# An antibody Fv against a PTS sugar transporter subunit IIB

The binder covers a largely helical surface on PTS sugar transporter subunit IIB from Mediterraneibacter, along with neighbouring loops and a short stretch of strand. The structures and binding effects described here are all inferred by computation, not observed.

Target: MQGRPVKILIACGSGIATSTLAAQGVREICEERGIEAVIQKSNMSEVMSKASQVDIVFTTNMYREELPVPLMSVTALITGIGEEAVKKKCGDLLEEVASKI

Starting Fv: VH: DVQLQESGPSLVKPSQTLSLTCSVTGDSIILGLLSWIRKFPGNRLEYMGYVLSPERKGYNPSLKSRISITRDTSKNQYYLDLNSVTTEDTATYYCANLEYGYWGQGTLVTVSA VL: DIVLTQSPATLSVTPGNSVSLSCRASQSVRDDLHWYQQKSHESPRLLIKAASTLLSGIPSRFSGSGSGTDFTLSINSVETEDFGMYFCQQSYTVNFTFGGGTKLEIK

Folding the sequences together gives this model.
Amino acid sequence: MQGRPVKILIACGSGIATSTLAAQGVREICEERGIEAVIQKSNMSEVMSKASQVDIVFTTNMYREELPVPLMSVTALITGIGEEAVKKKCGDLLEEVASKI
Amino acid sequence: DVQLQESGPSLVKPSQTLSLTCSVTGDSIILGLLSWIRKFPGNRLEYMGYVLSPERKGYNPSLKSRISITRDTSKNQYYLDLNSVTTEDTATYYCANLEYGYWGQGTLVTVSA
Amino acid sequence: DIVLTQSPATLSVTPGNSVSLSCRASQSVRDDLHWYQQKSHESPRLLIKAASTLLSGIPSRFSGSGSGTDFTLSINSVETEDFGMYFCQQSYTVNFTFGGGTKLEIK
């Protein structure tokens, strides 16, 4: 059993709706895996300043900076291209992060 | 620069299918979310649904049994089909890319015998 | 569905005066609240995204504030071109919803 919910940051570009779809996809993965999570959304410019306050960052844009926490692209959850592979990778990473808190 | 334009019939009889086309022009790449929204008499806006890619679509639960939203990327066109219309479906229909606030001009569709 | 309640329904103002328009959500939408203007015979125009971010090309007399459930659109020194309908819209959940609108009209 997790000690606490996993803190997740979803970072997207300037669009209004894409972050909502990405967050929904990640939430579904957490539910399928039995992972408790708290999801926070941000724009890409806030990623570095917020990364130290979360356990994992997911993005829908290219992000090249190193972060103090795991970082993964979930663009496939929006496009549907390669979605099954990204869902598996995302879920496995979330399980790993959850085991360490 | 991107422009969206709705087209289709302005008058549809009850029980028929309302079919509209949204044409996208300008230097558009995949725009992401394309939505249909309608405005009823009295200025109430209702989100109808979206298509993100050929496999990713979502519909307003109140319309789910009657609505289909599709796209043809080779023509830069998106389509709305609303089955079994009634006079309550009379509205101005918009296609929009809500990601960046691009809206078509809207097309008034009247459903009447 | 998340219900957005806008008030007042109609707001009469003399050009040069300032106004505030309210949008209240039935549950928290965090910052996922956006403001549109729609003038007669035109399509909606996005003014403000994410509660407070003014879009490029929108006059600086427009501003947005709020978070969670209570949001405000403010217009300093209303100009004659500002009259029309104003709508809020949430994108916190996929079934996006709009407020009922506030009509801004000349006093």
């Amino acid at each position: 059993m997790q000690g606490r919910p996993v803190k997740i940051l979803i970072a997207c570009g300037s669009g209004i709706a894409t972050s909502t779809l990405a967050a929904q996809g990640v939430r579904e993965i957490c539910e399928e895996r039995g992972i408790e999570a708290v999801i926070q959304k941000s724009n890409m410019s806030e990623v570095m300043s917020k990364a130290s306050q979360v356990d994992i960052v997911f993005t829908t844009n290219m992000y090249r900076e190193e972060l103090p926490v795991p970082l993964m692209s979930v663009t496939a959850l929006i496009t549907g291209i390669g979605e099954e592979a990204v869902k598996k990778k995302c879920g496995d990473l979330l399980e790993e992060v959850a085991s360490k808190i | 620069d991107v422009q969206l334009q709705e087209s289709g019939p302005s008058l549809v009889k009850p029980s028929q299918t309302l079919s509209l086309t949204c044409s996208v022009t300008g230097d558009s790449i995949i725009l992401g979310l394309l939505s249909w929204i309608r405005k009823f008499p009295g200025n109430r806006l209702e989100y109808m649904g979206y298509v993100l890619s050929p496999e990713r679509k979502g519909y307003n639960p109140s319309l789910k049994s009657r609505i289909s939203i599709t796209r043809d990327t080779s023509k830069n066109q998106y389509y709305l089909d609303l089955n079994s219309v009634t006079t309550e479906d009379t509205a101005t229909y918009y296609c929009a890319n809500l990601e960046y606030g691009y809206w078509g001009q809207g097309t008034l569709v009247t459903v009447s015998a | 569905d998340i219900v957005l309640t806008q008030s007042p329904a109609t707001l009469s103002v003399t050009p040069g005066n300032s106004v505030s328009l309210s949008c209240r959500a039935s549950q928290s939408v965090r910052d996922d609240l956006h403001w549109y203007q729609q003038k007669s015979h035109e399509s909606p125009r996005l003014l403000i995204k994410a509660a407070s971010t003014l879009l490029s090309g929108i006059p600086s007399r427009f501003s947005g504030s709020g978070s969670g459930t209570d949001f405000t659109l403010s217009i300093n020194s209303v100009e004659t071109e500002d009259f029309g309908m104003y709508f809020c819209q949430q994108s916190y959940t996929v079934n996006f919803t709009f407020g009922g609108g506030t009509k801004l009209e000349i006093k």

HC and LC mark the binder's heavy and light chains, and numbering is sequential along each chain. Each mutant is compared with the parent, the best design up to that point.

## Mutant 1

The HC takes phenylalanine in place of Leu33, which in CDR-H1 touches target Ala17, and isoleucine in place of Glu55, a CDR-H2 residue without steady contact. The predicted verdict is beneficial, and this becomes the parent. Phe33 spans target Ala17 and Leu21, while Ile55 meets target Gly80. Added nonpolar contact probably helps, though neither swap is isolated.

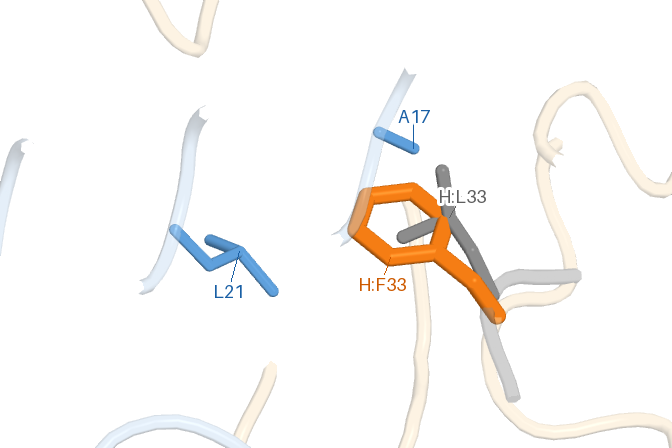
Phenylalanine in place of HC Leu33 beside target Ala17 and Leu21, with old side chain gray, new orange and target blue. In every panel, a dashed line is a polar contact in that particular model; the description keeps to bonds found in a majority of the models.

## Mutant 2

Tyrosine goes in place of HC Ile55, which rests on target Gly80, and glycine in place of LC Arg30, which grazes target Ile39 and Gln40. Predicted affinity stays about level, and the parent stands. Tyr55 only brushes target Thr79 and Gly30 has no steady contact, suggesting that neither original contact is essential.

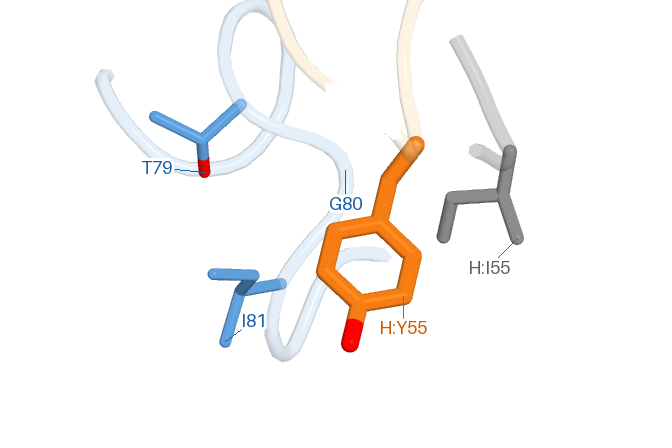
Tyrosine in place of HC Ile55, with target Thr79, Gly80 and Ile81.

## Mutant 3

The HC gets isoleucine in place of Phe33 and methionine in place of Tyr50, both touching target Leu21. The LC gets phenylalanine in place of His34, against target Ile16. The modelled interface is plausibly less stable, so the parent remains. LC Phe34 still meets Ile16, but HC Ile33 barely reaches the target and Met50 turns to target Ala17. Losing both rings beside Leu21 may be the cost.

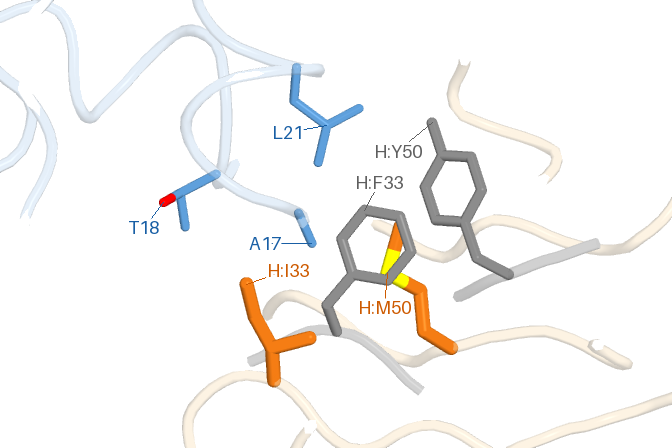
Isoleucine in place of HC Phe33 and methionine in place of HC Tyr50, with target Ala17, Thr18 and Leu21.

## Mutant 4

Proline goes in place of HC Arg56, which bonds to the target's Leu77 backbone and Glu83. The LC takes aspartate in place of peripheral Arg30 and isoleucine in place of Phe96, which covers target Ala17 and Thr20. The prediction flags affinity as sharply down, and the swaps are dropped. The pose shifts and no new residue makes steady contact, probably reflecting the loss of both a polar anchor and a packing ring.

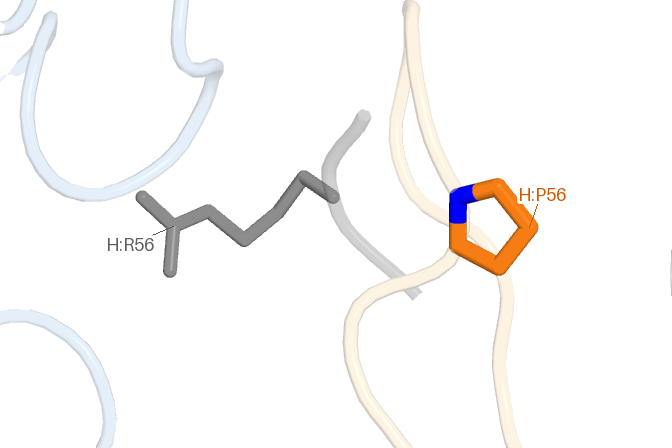
Proline in place of HC Arg56, with the old binder laid onto the new pose and no target residue near enough to draw.

## Mutant 5

The HC gets leucine in place of Ser53, which grazes target Thr79, and tyrosine in place of Arg56, the partner of target Glu83. The LC gets valine in place of His34, on target Ile16. This one is dropped, as it is predicted to bind worse. Tyr56 lies along target Ile78 to Gly80 and hydrogen-bonds to Glu83, but the salt bridge and Leu77 bond are gone. Val34 barely reaches Ile16, which may add to the loss.

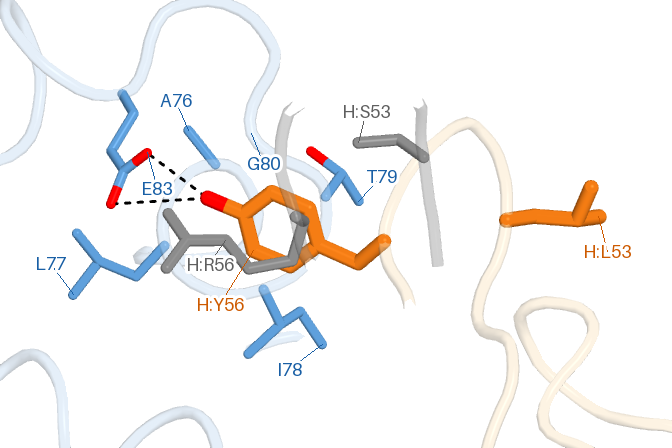
Tyrosine in place of HC Arg56 and leucine in place of HC Ser53, with target Ala76 to Gly80 and Glu83.

## Mutant 6

The HC takes glycine in place of Ser53 and leucine in place of Ile55, near target Thr79 and Gly80. The LC takes glycine in place of Ser91 and leucine in place of Phe96, both contacting target Thr20. Predicted binding weakens greatly, and the parent stays. Gly91 keeps its backbone bond and Leu55 still packs, but Leu96 loses contact, as isoleucine did. An aliphatic side chain seems unable to replace that ring.

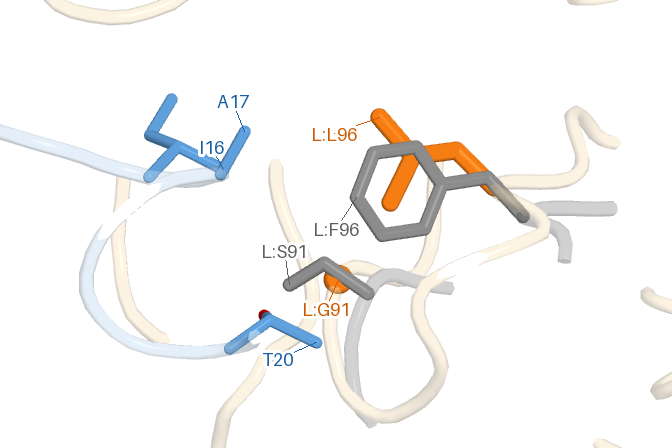
Glycine in place of LC Ser91 and leucine in place of LC Phe96, with target Ile16, Ala17 and Thr20.

## Mutant 7

The HC gets phenylalanine in place of Leu52, on target Ile78, and glutamine in place of Ile55, on target Gly80. The LC gets tyrosine in place of Asp32, which pairs with target Lys41. The computed verdict is strongly detrimental, so nothing carries forward. Phe52 adds target Leu21, while Gln55 makes only glancing contact. Tyr32 touches Lys41 but cannot balance its charge, a likely source of the penalty.

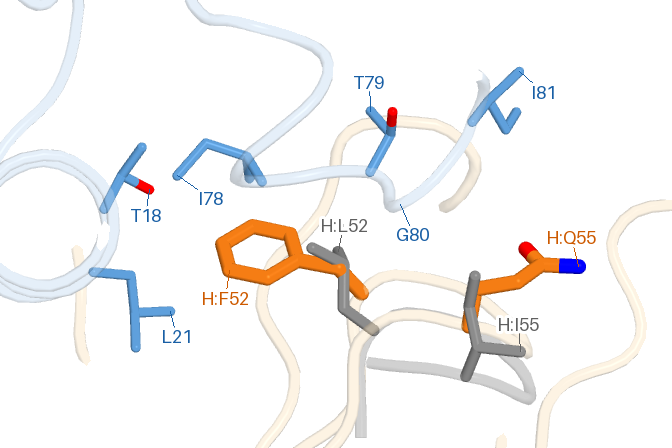
Phenylalanine in place of HC Leu52 and glutamine in place of HC Ile55, with target Leu21 and Ile78 to Ile81.

## Mutant 8

Glutamate goes in place of HC Arg56, bound to target Leu77 and Glu83, and methionine in place of LC Tyr92, which skims target Thr20 and Arg27. Predicted affinity falls, and the parent stands. Met92 remains marginal. Glu56 gives up the arginine's bonds and sits near target Glu28, so repulsion probably contributes.

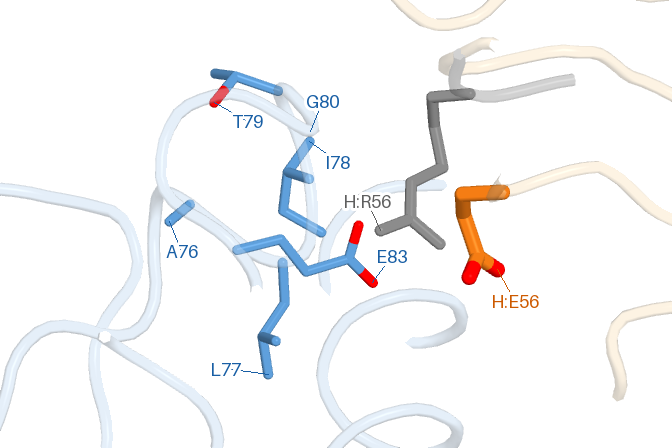
Glutamate in place of HC Arg56, with target Ala76 to Gly80 and Glu83.

## Mutant 9

Asparagine goes in place of both HC Tyr100, on target Ser14, and LC Ser91, whose backbone bonds to target Thr20. The modelled interface is plausibly less stable, and neither swap is kept. Asn91 adds hydrogen bonds to target Ile16 and Thr20, but Asn100 loses contact, and packing elsewhere on target Ile16 and Leu21 slips. The extra bonds apparently do not repay those losses.

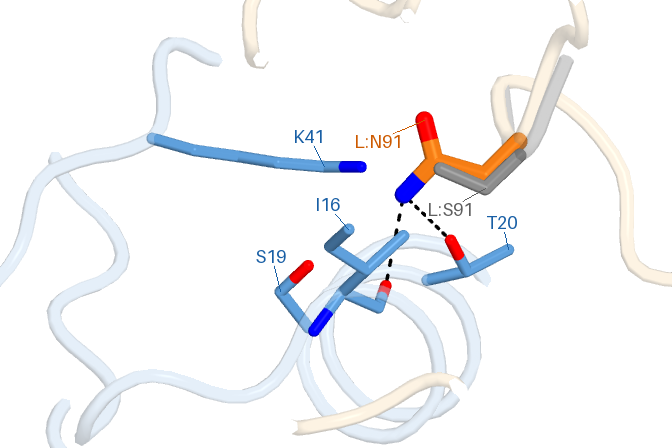
Asparagine in place of LC Ser91, with target Ile16, Ser19, Thr20 and Lys41.

## Mutant 10

The HC takes tyrosine in place of Leu52, on target Ile78, and aspartate in place of Glu99, which in CDR-H3 bonds to target Ala17 and Thr18. The LC takes isoleucine in place of marginal Tyr92 and proline in place of Val94, on target Leu21. The predicted affinity flag is up, and all four swaps enter the parent.

Tyr52 adds target Thr79, and Pro94 spans target Thr20, Leu21 and Gln24. Asp99 bonds to the target backbone from Ile16 to Thr18, where a helix begins and exposed amides typically welcome a carboxylate. The credit cannot be divided.

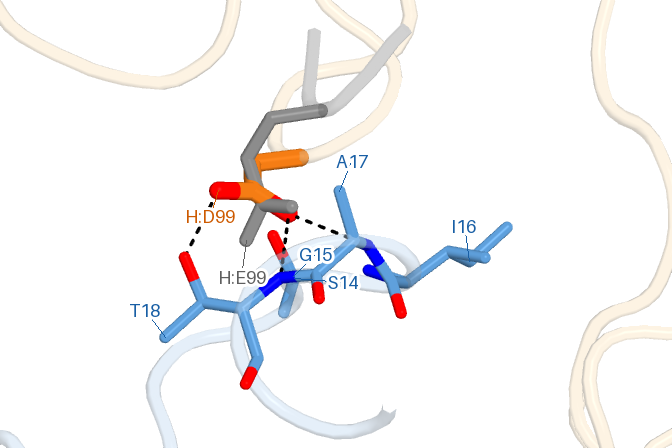
Aspartate in place of HC Glu99, with target Ser14 to Thr18.

## Mutant 11

The HC gets leucine in place of Phe33, now touching target Ala17, Thr18, Leu21 and Ile78, and serine in place of Asp99, at the helix start. The LC gets serine in place of framework Lys49, currently without steady contact. This is a drop, predicted to bind far worse. The model finds no reliable placement for the binder, so contacts cannot be read. Removing the carboxylate is a plausible but unproven cause.

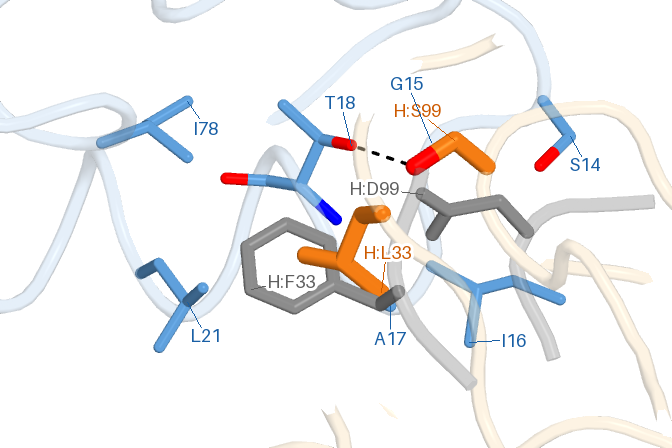
Serine in place of HC Asp99 and leucine in place of HC Phe33, with target Ser14 to Thr18, Leu21 and Ile78.

## Mutant 12

The HC takes leucine in place of Phe33 and tyrosine in place of Ile55, which touch target Leu21 and Gly80 respectively. The LC takes isoleucine in place of noncontacting Val29 and valine in place of Pro94, on the target helix. Predicted binding persists about unchanged, and the parent stays. Leu33 keeps target Ala17 and Leu21, and Val94 matches proline's contacts. Leucine's tolerance here points suspicion in mutant 11 toward the serines.

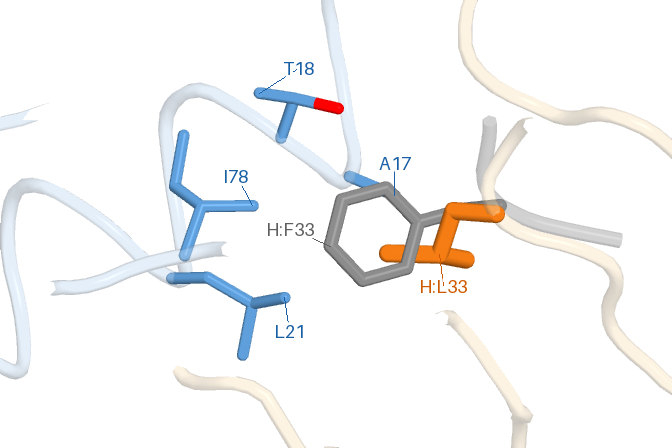
Leucine in place of HC Phe33, with target Ala17, Thr18, Leu21 and Ile78.

## Mutant 13

The HC gets valine in place of Tyr50, on target Leu21, and glutamine in place of Ile55, on target Gly80. The LC gets glutamine in place of noncontacting Lys49 and leucine in place of Ser91, backbone-bonded to target Thr20 and Lys41. The predicted verdict is strongly detrimental, and the swaps are discarded. Leu91 presses on target Ala17, the pose shifts, and the bond from position 91 to Lys41 disappears. Crowding there is one possible reason.

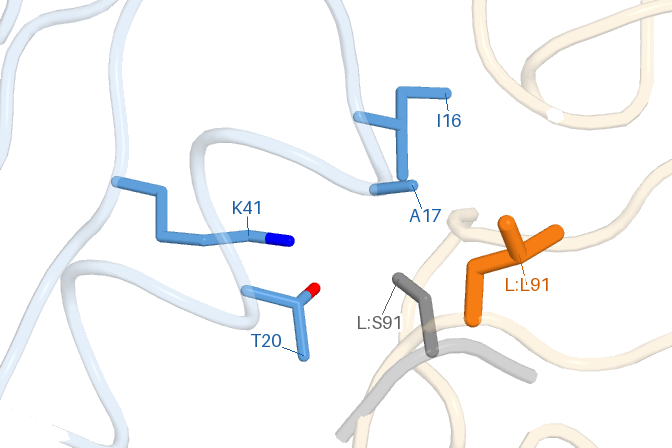
Leucine in place of LC Ser91, with target Ile16, Ala17, Thr20 and Lys41.

## Mutant 14

The HC takes serine in place of Phe33, glycine in place of Tyr52 and tyrosine in place of Ser53, which together line target Ile78 and Thr79. The LC takes valine in place of Pro94, on the target helix. Predicted affinity falls steeply, and the parent remains. Ser33 and Tyr53 only graze the target, Gly52 loses contact, and Val94 keeps just target Gln24. Stripping out two large side chains probably leaves the hydrophobic patch uncovered.

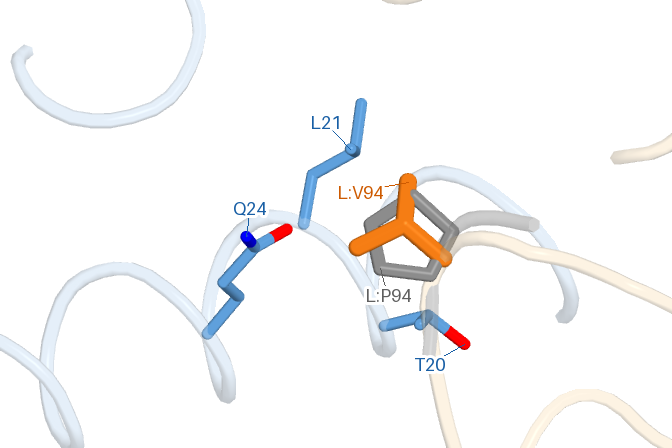
Valine in place of LC Pro94, with target Thr20, Leu21 and Gln24.

## Mutant 15

The HC gets tryptophan in place of Leu34 and asparagine in place of Ser53, and the LC isoleucine in place of Val29. Of these, only Ser53 touches the target, lightly at Thr79. The modelled interface is plausibly more stable, making this the parent. Asn53 hydrogen-bonds to the Thr79 backbone, the most visible explanation. Trp34 and Ile29 make no steady contact, though indirect effects remain possible.

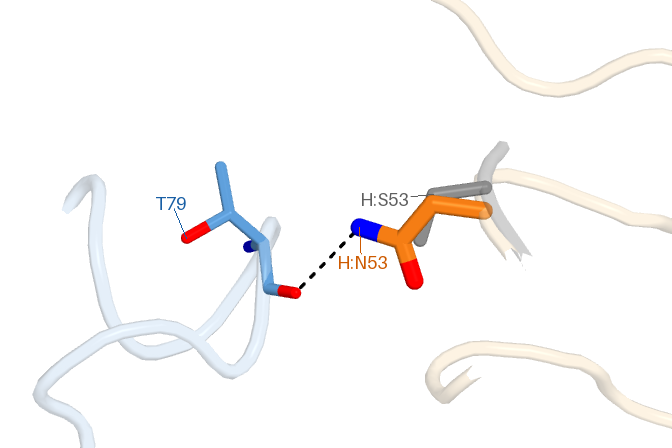
Asparagine in place of HC Ser53, with target Thr79.

## Mutant 16

Tryptophan goes in place of HC Tyr52, on target Ile78 and Thr79. CDR-L3 takes methionine in place of Ser91, leucine in place of Thr93 and tyrosine in place of Pro94, all near target Thr20. The prediction flags affinity as far down, and the parent stands. Trp52 keeps its contacts, but Met91 trades backbone bonds for packing and Tyr94 retains only target Leu21. LC Arg30 also nears the like-charged target Arg27. The enlarged loop probably fits poorly.

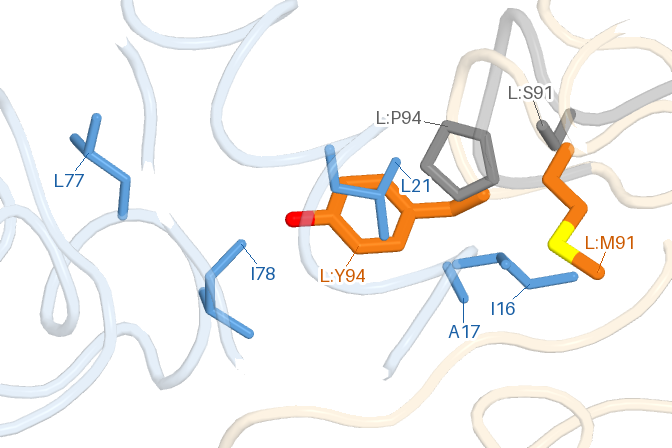
Methionine in place of LC Ser91 and tyrosine in place of LC Pro94, old binder laid onto the new pose, with target Ile16, Ala17 and Leu21.

## Mutant 17

The HC takes aspartate in place of Ile55, on target Gly80, histidine in place of Leu98, grazing target Ile16, and glutamate in place of Asp99, at the helix start. The LC takes tyrosine in place of Phe96, on target Ala17 and Thr20. The mutant is dropped, with far worse predicted binding. Glu99 keeps every contact, while Asp55 loses Gly80 and Tyr96 loses Ala17. These modest changes do not fully explain so large a fall.

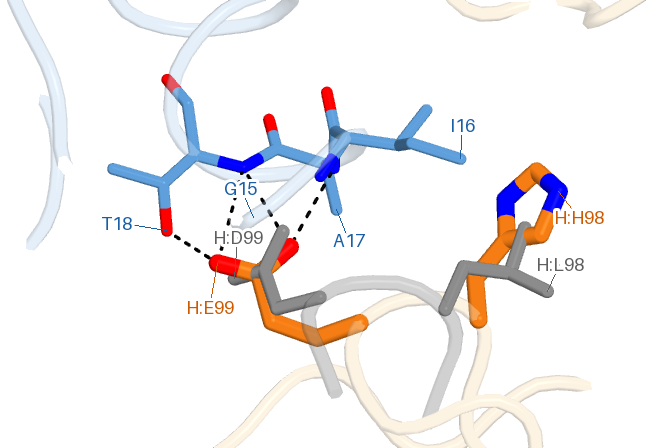
Glutamate in place of HC Asp99 and histidine in place of HC Leu98, with target Gly15 to Thr18.

## What this target wants

Mutant 15 is the best design overall, with a confidently modelled interface and much better predicted binding than the start.

Final Fv: VH: DVQLQESGPSLVKPSQTLSLTCSVTGDSIILGFWSWIRKFPGNRLEYMGYVYNPIRKGYNPSLKSRISITRDTSKNQYYLDLNSVTTEDTATYYCANLDYGYWGQGTLVTVSA VL: DIVLTQSPATLSVTPGNSVSLSCRASQSIRDDLHWYQQKSHESPRLLIKAASTLLSGIPSRFSGSGSGTDFTLSINSVETEDFGMYFCQQSITPNFTFGGGTKLEIK

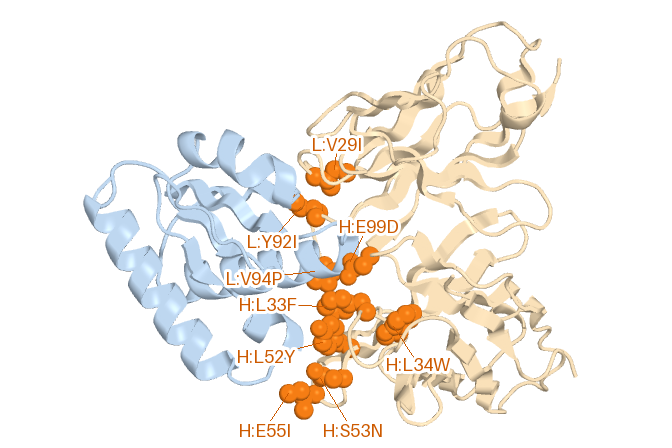
The final complex, target pale blue and binder pale orange, with side chains changed from the start as orange spheres.

The predictions favor a carboxylate at HC 99, facing the helix start at target Ile16 to Thr18. Aspartate is in the best design, though glutamate can make the same bonds. They also favor charge partners on the flanks, HC Arg56 for target Glu83 and LC Asp32 for target Lys41, with HC Asn53 bonding to the target's Thr79 backbone.

Around target Ala17, Leu21 and Ile78, the preference is for substantial hydrophobic or aromatic side chains: phenylalanine or leucine at HC 33, tyrosine at HC 50 and 52, and phenylalanine at LC 96. LC His34 covers target Ile16. CDR-L3 fares best with serine at 91 and a compact proline or valine at 94, while HC 55 accepts isoleucine or tyrosine.

The models argue against removing those charges, cutting back the packing residues to serine or glycine, replacing LC Phe96 or enlarging LC 91. Because every mutant combines several swaps, these single-position preferences remain inferences.